# A nanobody against an ApeI dehydratase-like domain

The surface we are looking at is a helix and its neighboring loops, where hydrophobic side chains lie beside polar and charged ones. It belongs to an ApeI dehydratase-like domain-containing protein from Gammaproteobacteria, and our binder is a nanobody. Every structure and outcome here comes from computation, with nothing measured.

The target: MNPAAHATVLRIAANHPSLPGHFPGQPIVPGVVLIDCVLQEAERWLQRPVHVLALPNAKFTAPLLPDQAAELQLKLDADELRFTLSRDGAALAQGLFRIAPMGNAAA

The starting nanobody, numbered sequentially along its chain: EVQLVESGGGLVQPGGSLRLSCAASGGTSSRNVRGWFRQAPGKEREFVAAIHTRSGSTAYADSVKGRFTISADNSKNTAYLQMNSLKPEDTAVYYCAKLDNDLGYDWGQGTLVTVSS

A model of the two together, with the target as the first chain:
């Protein structure tokens, strides 16, 4: 069963060791770490590995600070995996992955 | 226990180029982020570049954009930092990093880059 959409909450703990030093008094979650977390959630949702062919666009419009909760929405349409990350109704990031055309549960 | 081994550091004149390599071995991680940080004497360790190895997405510190390029060869489990148009300000110990399952970084031992005439 492969549902068309998925929503969850994403949070990176304040004591996360990968955050030191970018803004020493107020660290932020780097965009590439957010992308990794998005893909991990996508694989959990789809219950299969996701083979990324391209990331043709990704936009980071506001930072996510440690311990801030954010709403992650995922949508899969054929070979396009879309994500939106928001907090309190405001967009933080959005983008699209092009993934391998697996189509069914035979992964 | 992941082992990260940097190579490619050395002495280079301003305007020159170096390519750093970071081979990873051992351990297991489902995370796909590799990065480079640097620390000059008397300064805090600072971010240089990172790559998400499955999507190809990259990030760079403003001070190196247009001069440095991060890349990865997943078949060799190796990340690279191509450093062009080097300046004396780029002198530092460069550390490679790999995101682990607890969302921390595993670190290499560091390789010294000196940019001086």
């Amino acid at each position: 069963m492969n549902p068309a959409a998925h929503a969850t909450v994403l949070r990176i703990a304040a004591n996360h060791p990968s955050l030191p030093g970018h803004f020493p008094g107020q660290p932020i979650v780097p965009g590439v770490v957010l992308i990794d977390c998005v893909l991990q959630e996508a694989e959990r949702w789809l219950q299969r590995p996701v083979h990324v062919l391209a990331l043709p666009n990704a936009k980071f419009t506001a930072p996510l600070l440690p311990d801030q909760a954010a709403e992650l929405q995922l949508k899969l349409d054929a070979d396009e995996l879309r994500f939106t990350l928001s907090r309190d109704g405001a967009a933080l990031a959005q983008g699209l992955f092009r993934i391998a055309p697996m189509g069914n549960a035979a992964a | 226990e992941v082992q990260l081994v940097e190579s490619g550091g050395g002495l280079v004149q301003p305007g020159g180029s170096l390519r750093l390599s970071c081979a990873a071995s051992g351990g297991t991680s489902s995370r796909n982020v590799r990065g480079w940080f640097r620390q000059a004497p008397g300064k805090e360790r600072e971010f240089v570049a990172a790559i998400h190895t499955r999507s190809g997405s990259t990030a760079y510190a403003d001070s190196v954009k247009g001069r440095f390029t991060i890349s990865a060869d997943n078949s060799k489990n190796t990340a690279y930092l191509q450093m062009n148009s080097l300046k004396p300000e780029d002198t530092a110990v460069y550390y490679c990093a790999k995101l682990d399952n607890d969302l921390g970084y595993d670190w290499g031992q560091g390789t010294l880059v000196t940019v001086s005439s």

At the outset, the binder's Arg31, Asn32 and His52 converge on target Asp36, while its Ser30 hydrogen-bonds to target Gln40. Each step makes one or more swaps in the incumbent, the best design so far, and is judged against it.

## 1. Position 99

We begin with p.Leu99Glu, which ranks far lower. This CDR3 leucine only grazes target Asp36, and the variant has no reliable pose. An acid beside an acid may be the trouble.

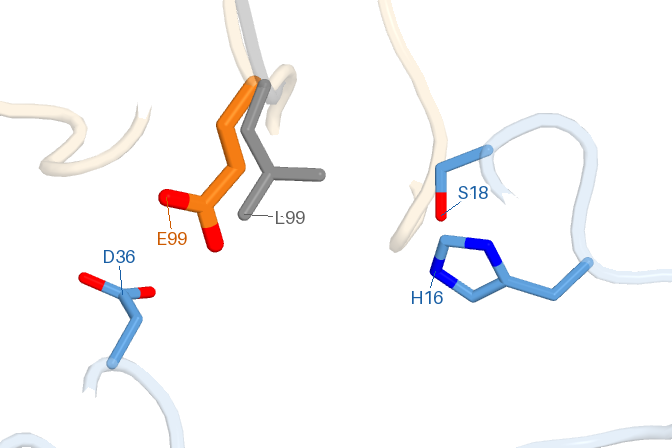
p.Leu99Glu is overlaid on the earlier pose, with the old side chain gray, the new one orange, and target His16, Ser18 and Asp36 blue. In every panel, a dashed line is a polar contact in that particular model; the text follows the consensus of the predictions, so the two can differ.

## 2. Position 33

With p.Val33Leu, predicted binding is reduced. In CDR1, the valine rests against the target's Val32, Val33 and Asp36. Leucine is similarly hydrophobic but longer, and with its placement uncertain, the contacts cannot explain the loss.

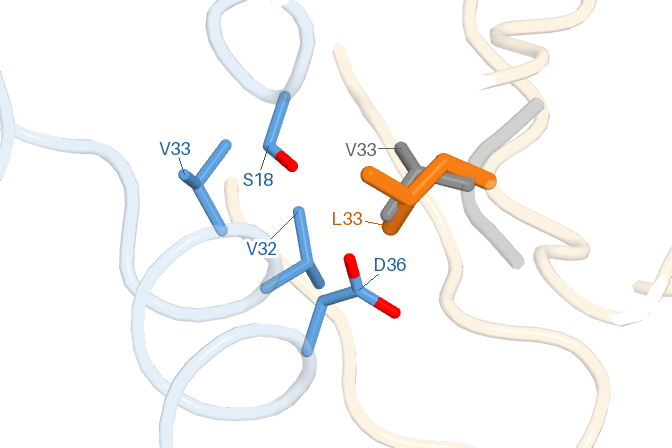
p.Val33Leu is shown with target Ser18, Val32, Val33 and Asp36.

## 3. Positions 58 and 103

The pair p.Thr58Pro + p.Leu103Arg ranks lower. Thr58 in CDR2 just brushes target Val32, while Leu103 in CDR3 lies against target Ile12 and Cys37. No dependable pose emerges. Proline may strain the backbone, or arginine may suit those nonpolar neighbors poorly.

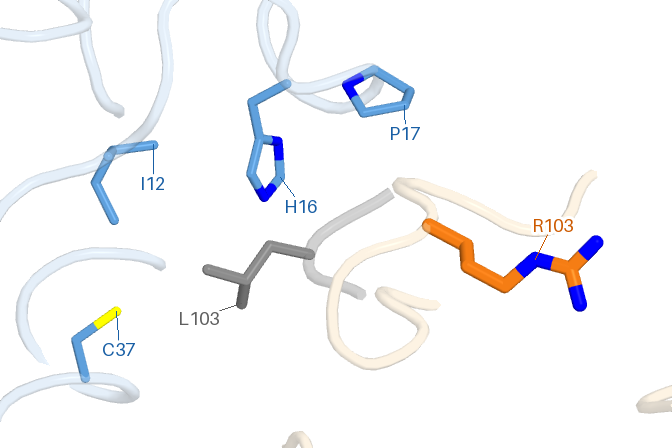
p.Leu103Arg is overlaid on the earlier pose beside target Ile12, His16, Pro17 and Cys37.

## 4. Positions 55 and 57

Next, p.Ser55Val + p.Ser57Ile is predicted to stabilize the complex. Both sit in CDR2. Val55 keeps the serine's contact with target Leu55 and adds Val52. Ile57 settles against target Val32 and Ile35, which serine hardly reached. Covering this hydrophobic patch plausibly helps, though the swaps share the credit, and both enter the incumbent.

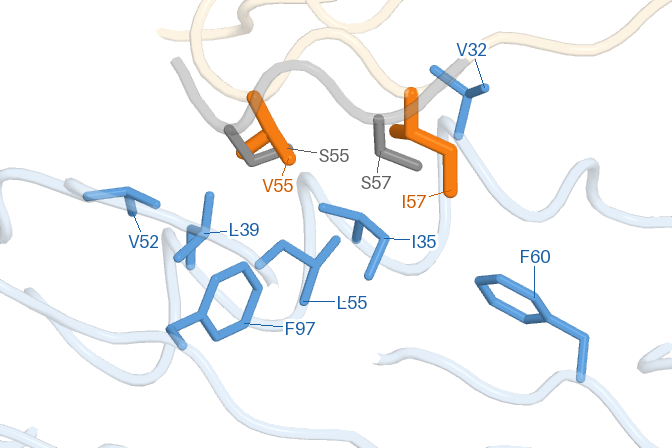
p.Ser55Val + p.Ser57Ile is shown with target Val32, Ile35, Val52 and Leu55.

## 5. Positions 34 and 57

After p.Arg34Met + p.Ile57Leu, predicted binding is essentially unchanged. Neither residue at CDR1 position 34 makes lasting contact with the target. Leu57 keeps target Val32 and Ile35 and adds Leu55 and Phe60, yet the pair brings no net gain, so the incumbent stays.

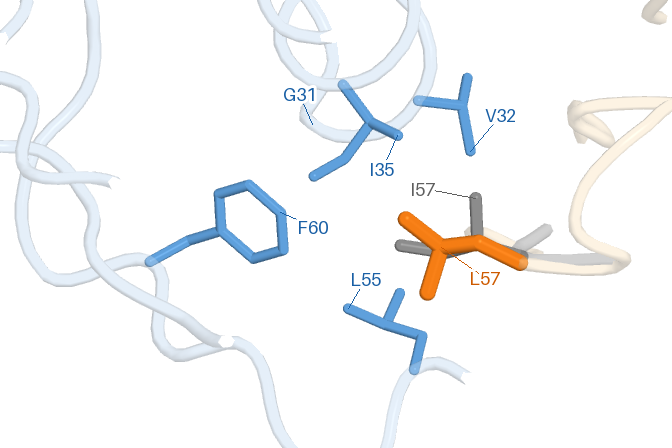
p.Ile57Leu is shown among target Val32, Ile35, Leu55 and Phe60.

## 6. Position 31

With p.Arg31Lys, the modelled interaction gets weaker. This CDR1 arginine lies against target Asp36 and Gln40 and forms a salt bridge with the aspartate. The lysine variant cannot be placed reliably. Since the charge is kept, arginine's reach or broad hydrogen-bonding head may be what matters here.

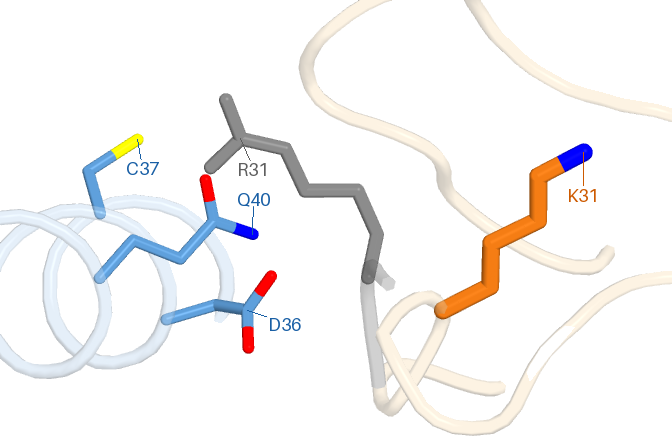
p.Arg31Lys is shown near target Asp36, Cys37 and Gln40.

## 7. Position 104

The swap p.Gly104Tyr ranks about level with the incumbent. The CDR3 glycine has no persistent target contact, whereas tyrosine leans on target His16. There seems to be room for a ring but little reward, and glycine stays.

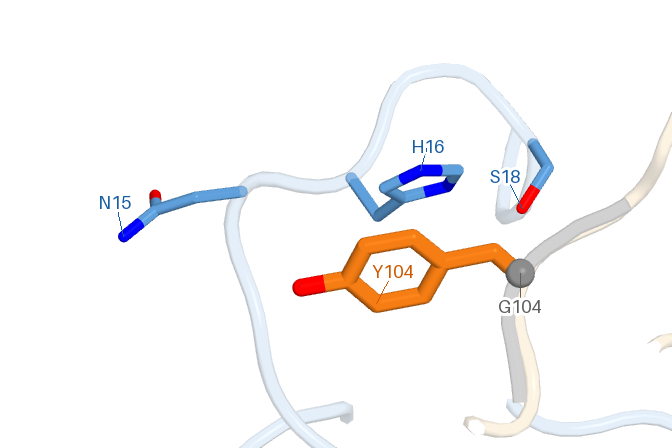
p.Gly104Tyr is shown beside target Asn15, His16 and Ser18.

## 8. Positions 55 and 104

For p.Val55Trp + p.Gly104Val, predicted binding is much weaker. Val55 had fitted against target Val52 and Leu55, Gly104 had no stable partner, and now the pose is uncertain. Tryptophan may be too bulky, or branched valine may restrict CDR3; we cannot separate the two.

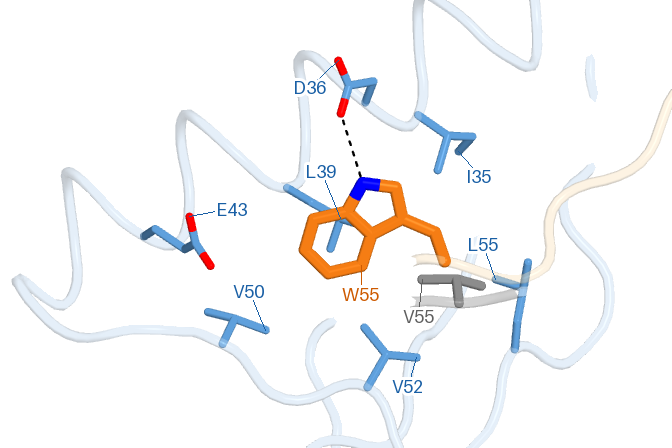
p.Val55Trp is shown with target Ile35, Leu39, Val52 and Leu55.

## 9. Position 52

Here p.His52Leu ranks lower. The CDR2 histidine touches target Asp36 and hydrogen-bonds to it, a bond that leucine's side chain cannot make. That may be the cost, though the variant gives no trustworthy pose to check.

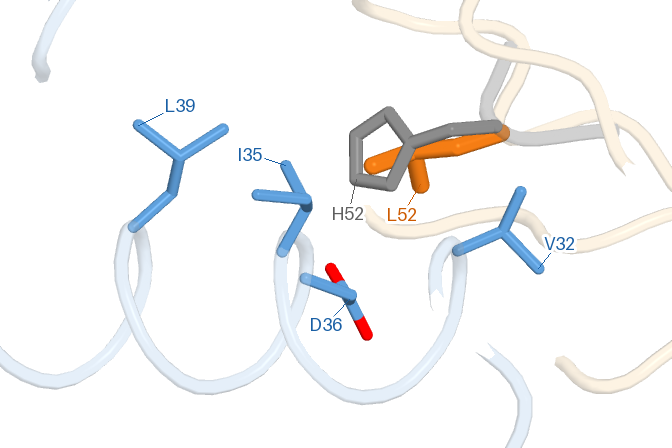
p.His52Leu is shown with target Val32, Ile35, Asp36 and Leu39.

## 10. Position 55

On its own, p.Val55Arg is predicted to destabilize the complex severely. A long, charged side chain replaces the valine beside target Val52 and Leu55, and no convincing pose results. The patch appears to favor something compact and nonpolar.

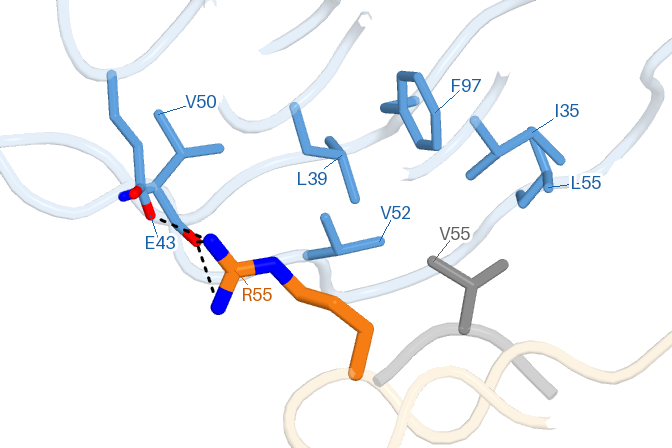
p.Val55Arg is shown near target Leu39, Glu43, Val52 and Leu55.

## 11. Positions 32 and 54

With p.Asn32Tyr + p.Arg54Met, predicted binding is improved. In CDR1, Tyr32 keeps asparagine's backbone hydrogen bond to target Asp36. In CDR2, Arg54 had a salt bridge to target Glu43 and a hydrogen bond to the backbone of Val50; methionine instead lies against target His51 and Val52. Nonpolar packing may be worth more here than those polar links, but neither swap is tested alone. Both join the incumbent.

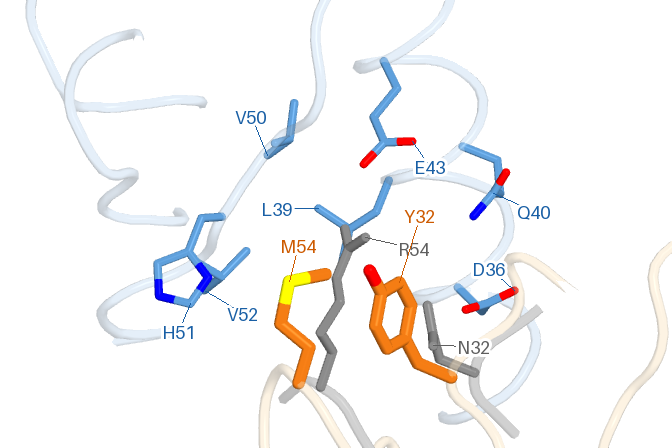
p.Asn32Tyr + p.Arg54Met is shown with target Asp36, Glu43, Val50, His51 and Val52.

## 12. Positions 103 and 105

Predicted binding is weaker with p.Leu103Phe + p.Tyr105Phe. Leu103 had met target Ile12 and Cys37, with a backbone hydrogen bond to His16; phenylalanine only skims Cys37. Nearby in CDR3, Tyr105 had covered target Pro17 and Ser18, while its replacement scarcely reaches Leu19. The binder's Ser30 also loses its backbone bond to target Gln40. The loop apparently sits less snugly.

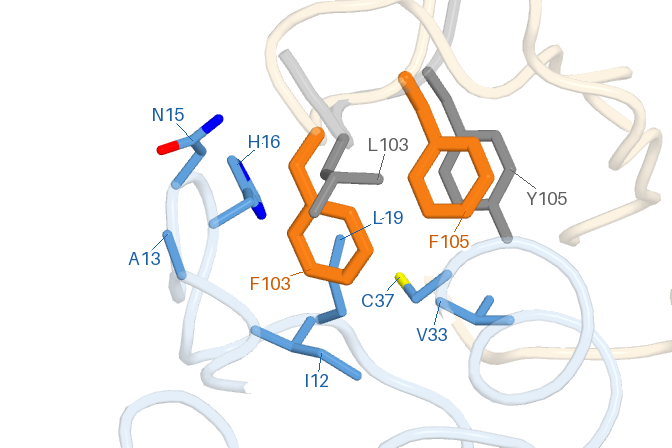
p.Leu103Phe + p.Tyr105Phe is shown with target Ile12, His16, Leu19 and Cys37.

## 13. Positions 57 and 104

The combination p.Ile57Phe + p.Gly104Tyr ranks lower. Phe57 keeps target Val32 and Ile35 and adds Gly31, Leu55 and Phe60. Tyr104 rests on target His16, which glycine only grazed. These added contacts do not explain the drop. The tyrosine made little difference in an earlier incumbent, so suspicion falls tentatively on the fit of Phe57.

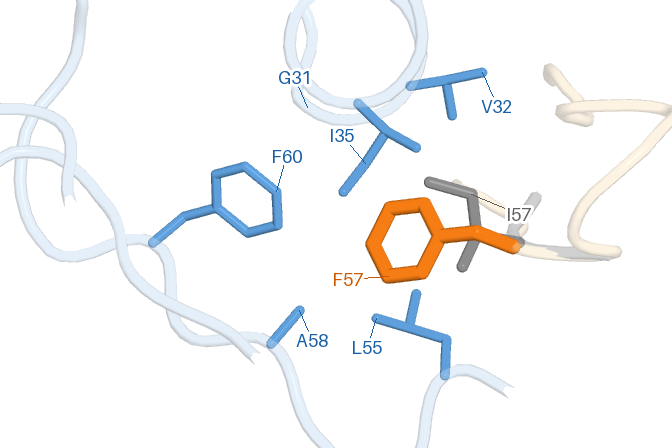
p.Ile57Phe is shown among target Gly31, Val32, Ile35, Leu55 and Phe60.

## 14. Positions 33 and 105

With p.Val33Arg + p.Tyr105Leu, the modelled interaction gets far weaker. The original residues lay on the target helix and on target Pro17 and Ser18, respectively; the variant has no settled pose. Charge against the target's Val32 and Val33 could be costly, as could losing the tyrosine ring.

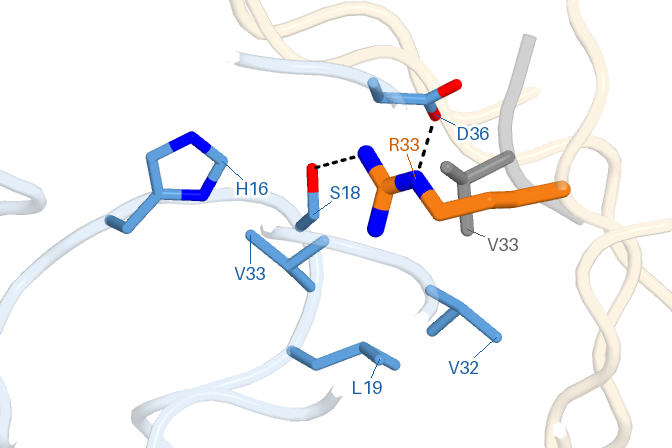
p.Val33Arg is shown near the target's Val32, Val33 and Asp36.

## 15. Position 52

In the present incumbent, p.His52Leu leaves predicted binding about the same. Leucine keeps contact with target Ile35 and Asp36 but lacks the hydrogen bond, and the pose moves. The binder's Ser30 loses its bonds to target Gln40, and its Arg31 stops packing on Asp36 and pairs with Glu43. Framework Phe47 reaches target Ser18 and Pro20. Gains may offset losses, and histidine stays.

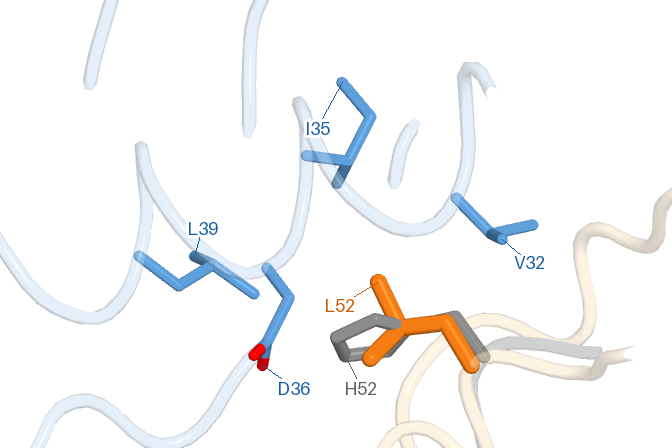
p.His52Leu is shown beside target Val32, Ile35, Asp36 and Leu39.

## 16. Position 33

Now p.Val33Leu ranks far higher, although it lost ground in step 2. Leucine touches the same target residues as valine, Val32, Val33 and Asp36, but the nanobody repositions. Its Phe47 meets target Ser18 and forms a backbone-to-backbone hydrogen bond with Pro20, and its Ala59 meets target Val32. Binder Ser30 lets go of target Gln40, and Arg31 no longer packs on Asp36.

The swaps kept since step 2 presumably let the longer side chain support this arrangement. Leu33 enters the incumbent.

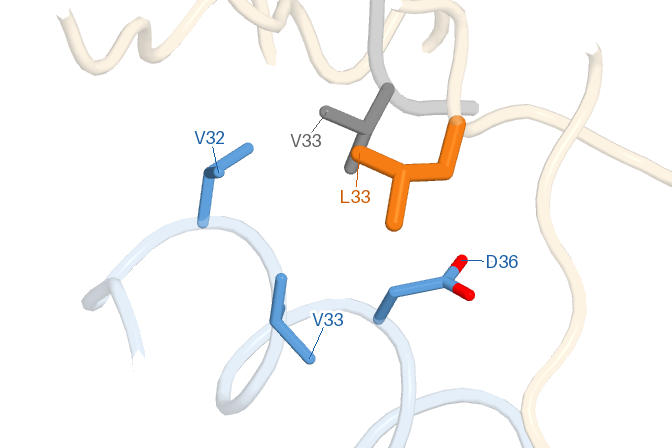
p.Val33Leu is shown against the target's Val32, Val33 and Asp36.

## 17. Position 52

With Leu33 in place, p.His52Leu is predicted to destabilize the complex. Leucine touches target Ile35 and Asp36 but gives up histidine's hydrogen bond to the aspartate. The binder's Arg31 gains salt bridges to target Asp36 and Glu43 and contact with Leu39, apparently without making up the loss. Histidine remains.

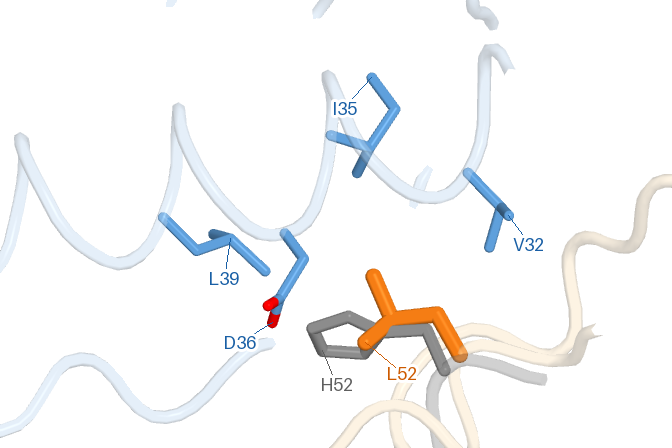
p.His52Leu is drawn with target Val32, Ile35, Asp36 and Leu39.

## What this target asks of a binder

The best design comes from step 16 and carries p.Asn32Tyr + p.Val33Leu + p.Arg54Met + p.Ser55Val + p.Ser57Ile. It ranks far higher than the start, with a confidently predicted interface.

Its sequence: EVQLVESGGGLVQPGGSLRLSCAASGGTSSRYLRGWFRQAPGKEREFVAAIHTMVGITAYADSVKGRFTISADNSKNTAYLQMNSLKPEDTAVYYCAKLDNDLGYDWGQGTLVTVSS

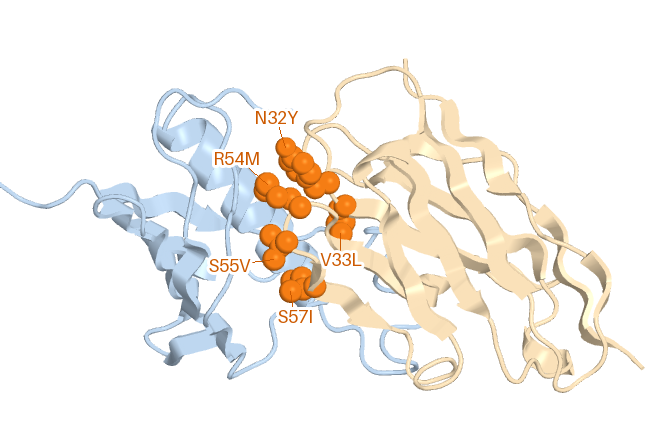
The whole final complex is shown with the target pale blue, the binder pale orange and the changed side chains as orange spheres.

The predictions favor hydrophobic coverage by CDR2: Met54 on target His51 and Val52, compact Val55 on target Val52 and Leu55, and aliphatic Ile57 on target Val32 and Ile35. Binder Leu33 covers the helix, though its advantage appears only with the other retained swaps present. Target Asp36 seems to prefer a hydrogen-bonding partner at binder position 52, where leucine at best draws level with histidine.

Around this core, the binder's Asp100 hydrogen-bonds to target Gln40 and its Asp102 pairs with target Arg44. Its aromatic Phe37, Phe47, Tyr105 and Trp107 cover the target loop from His16 to His22, so the framework carries part of the interface too.

The predictions argue against glutamate at binder position 99, arginine at 55 and, in the earlier pose, lysine at 31. Large rings at 55, 57 or 103, arginine at 33 or 103, and replacing Tyr105 are also suspect, though each was tried only alongside another swap. Above all, they favor well-fitted nonpolar side chains on the hydrophobic patch, with a polar partner kept beside target Asp36.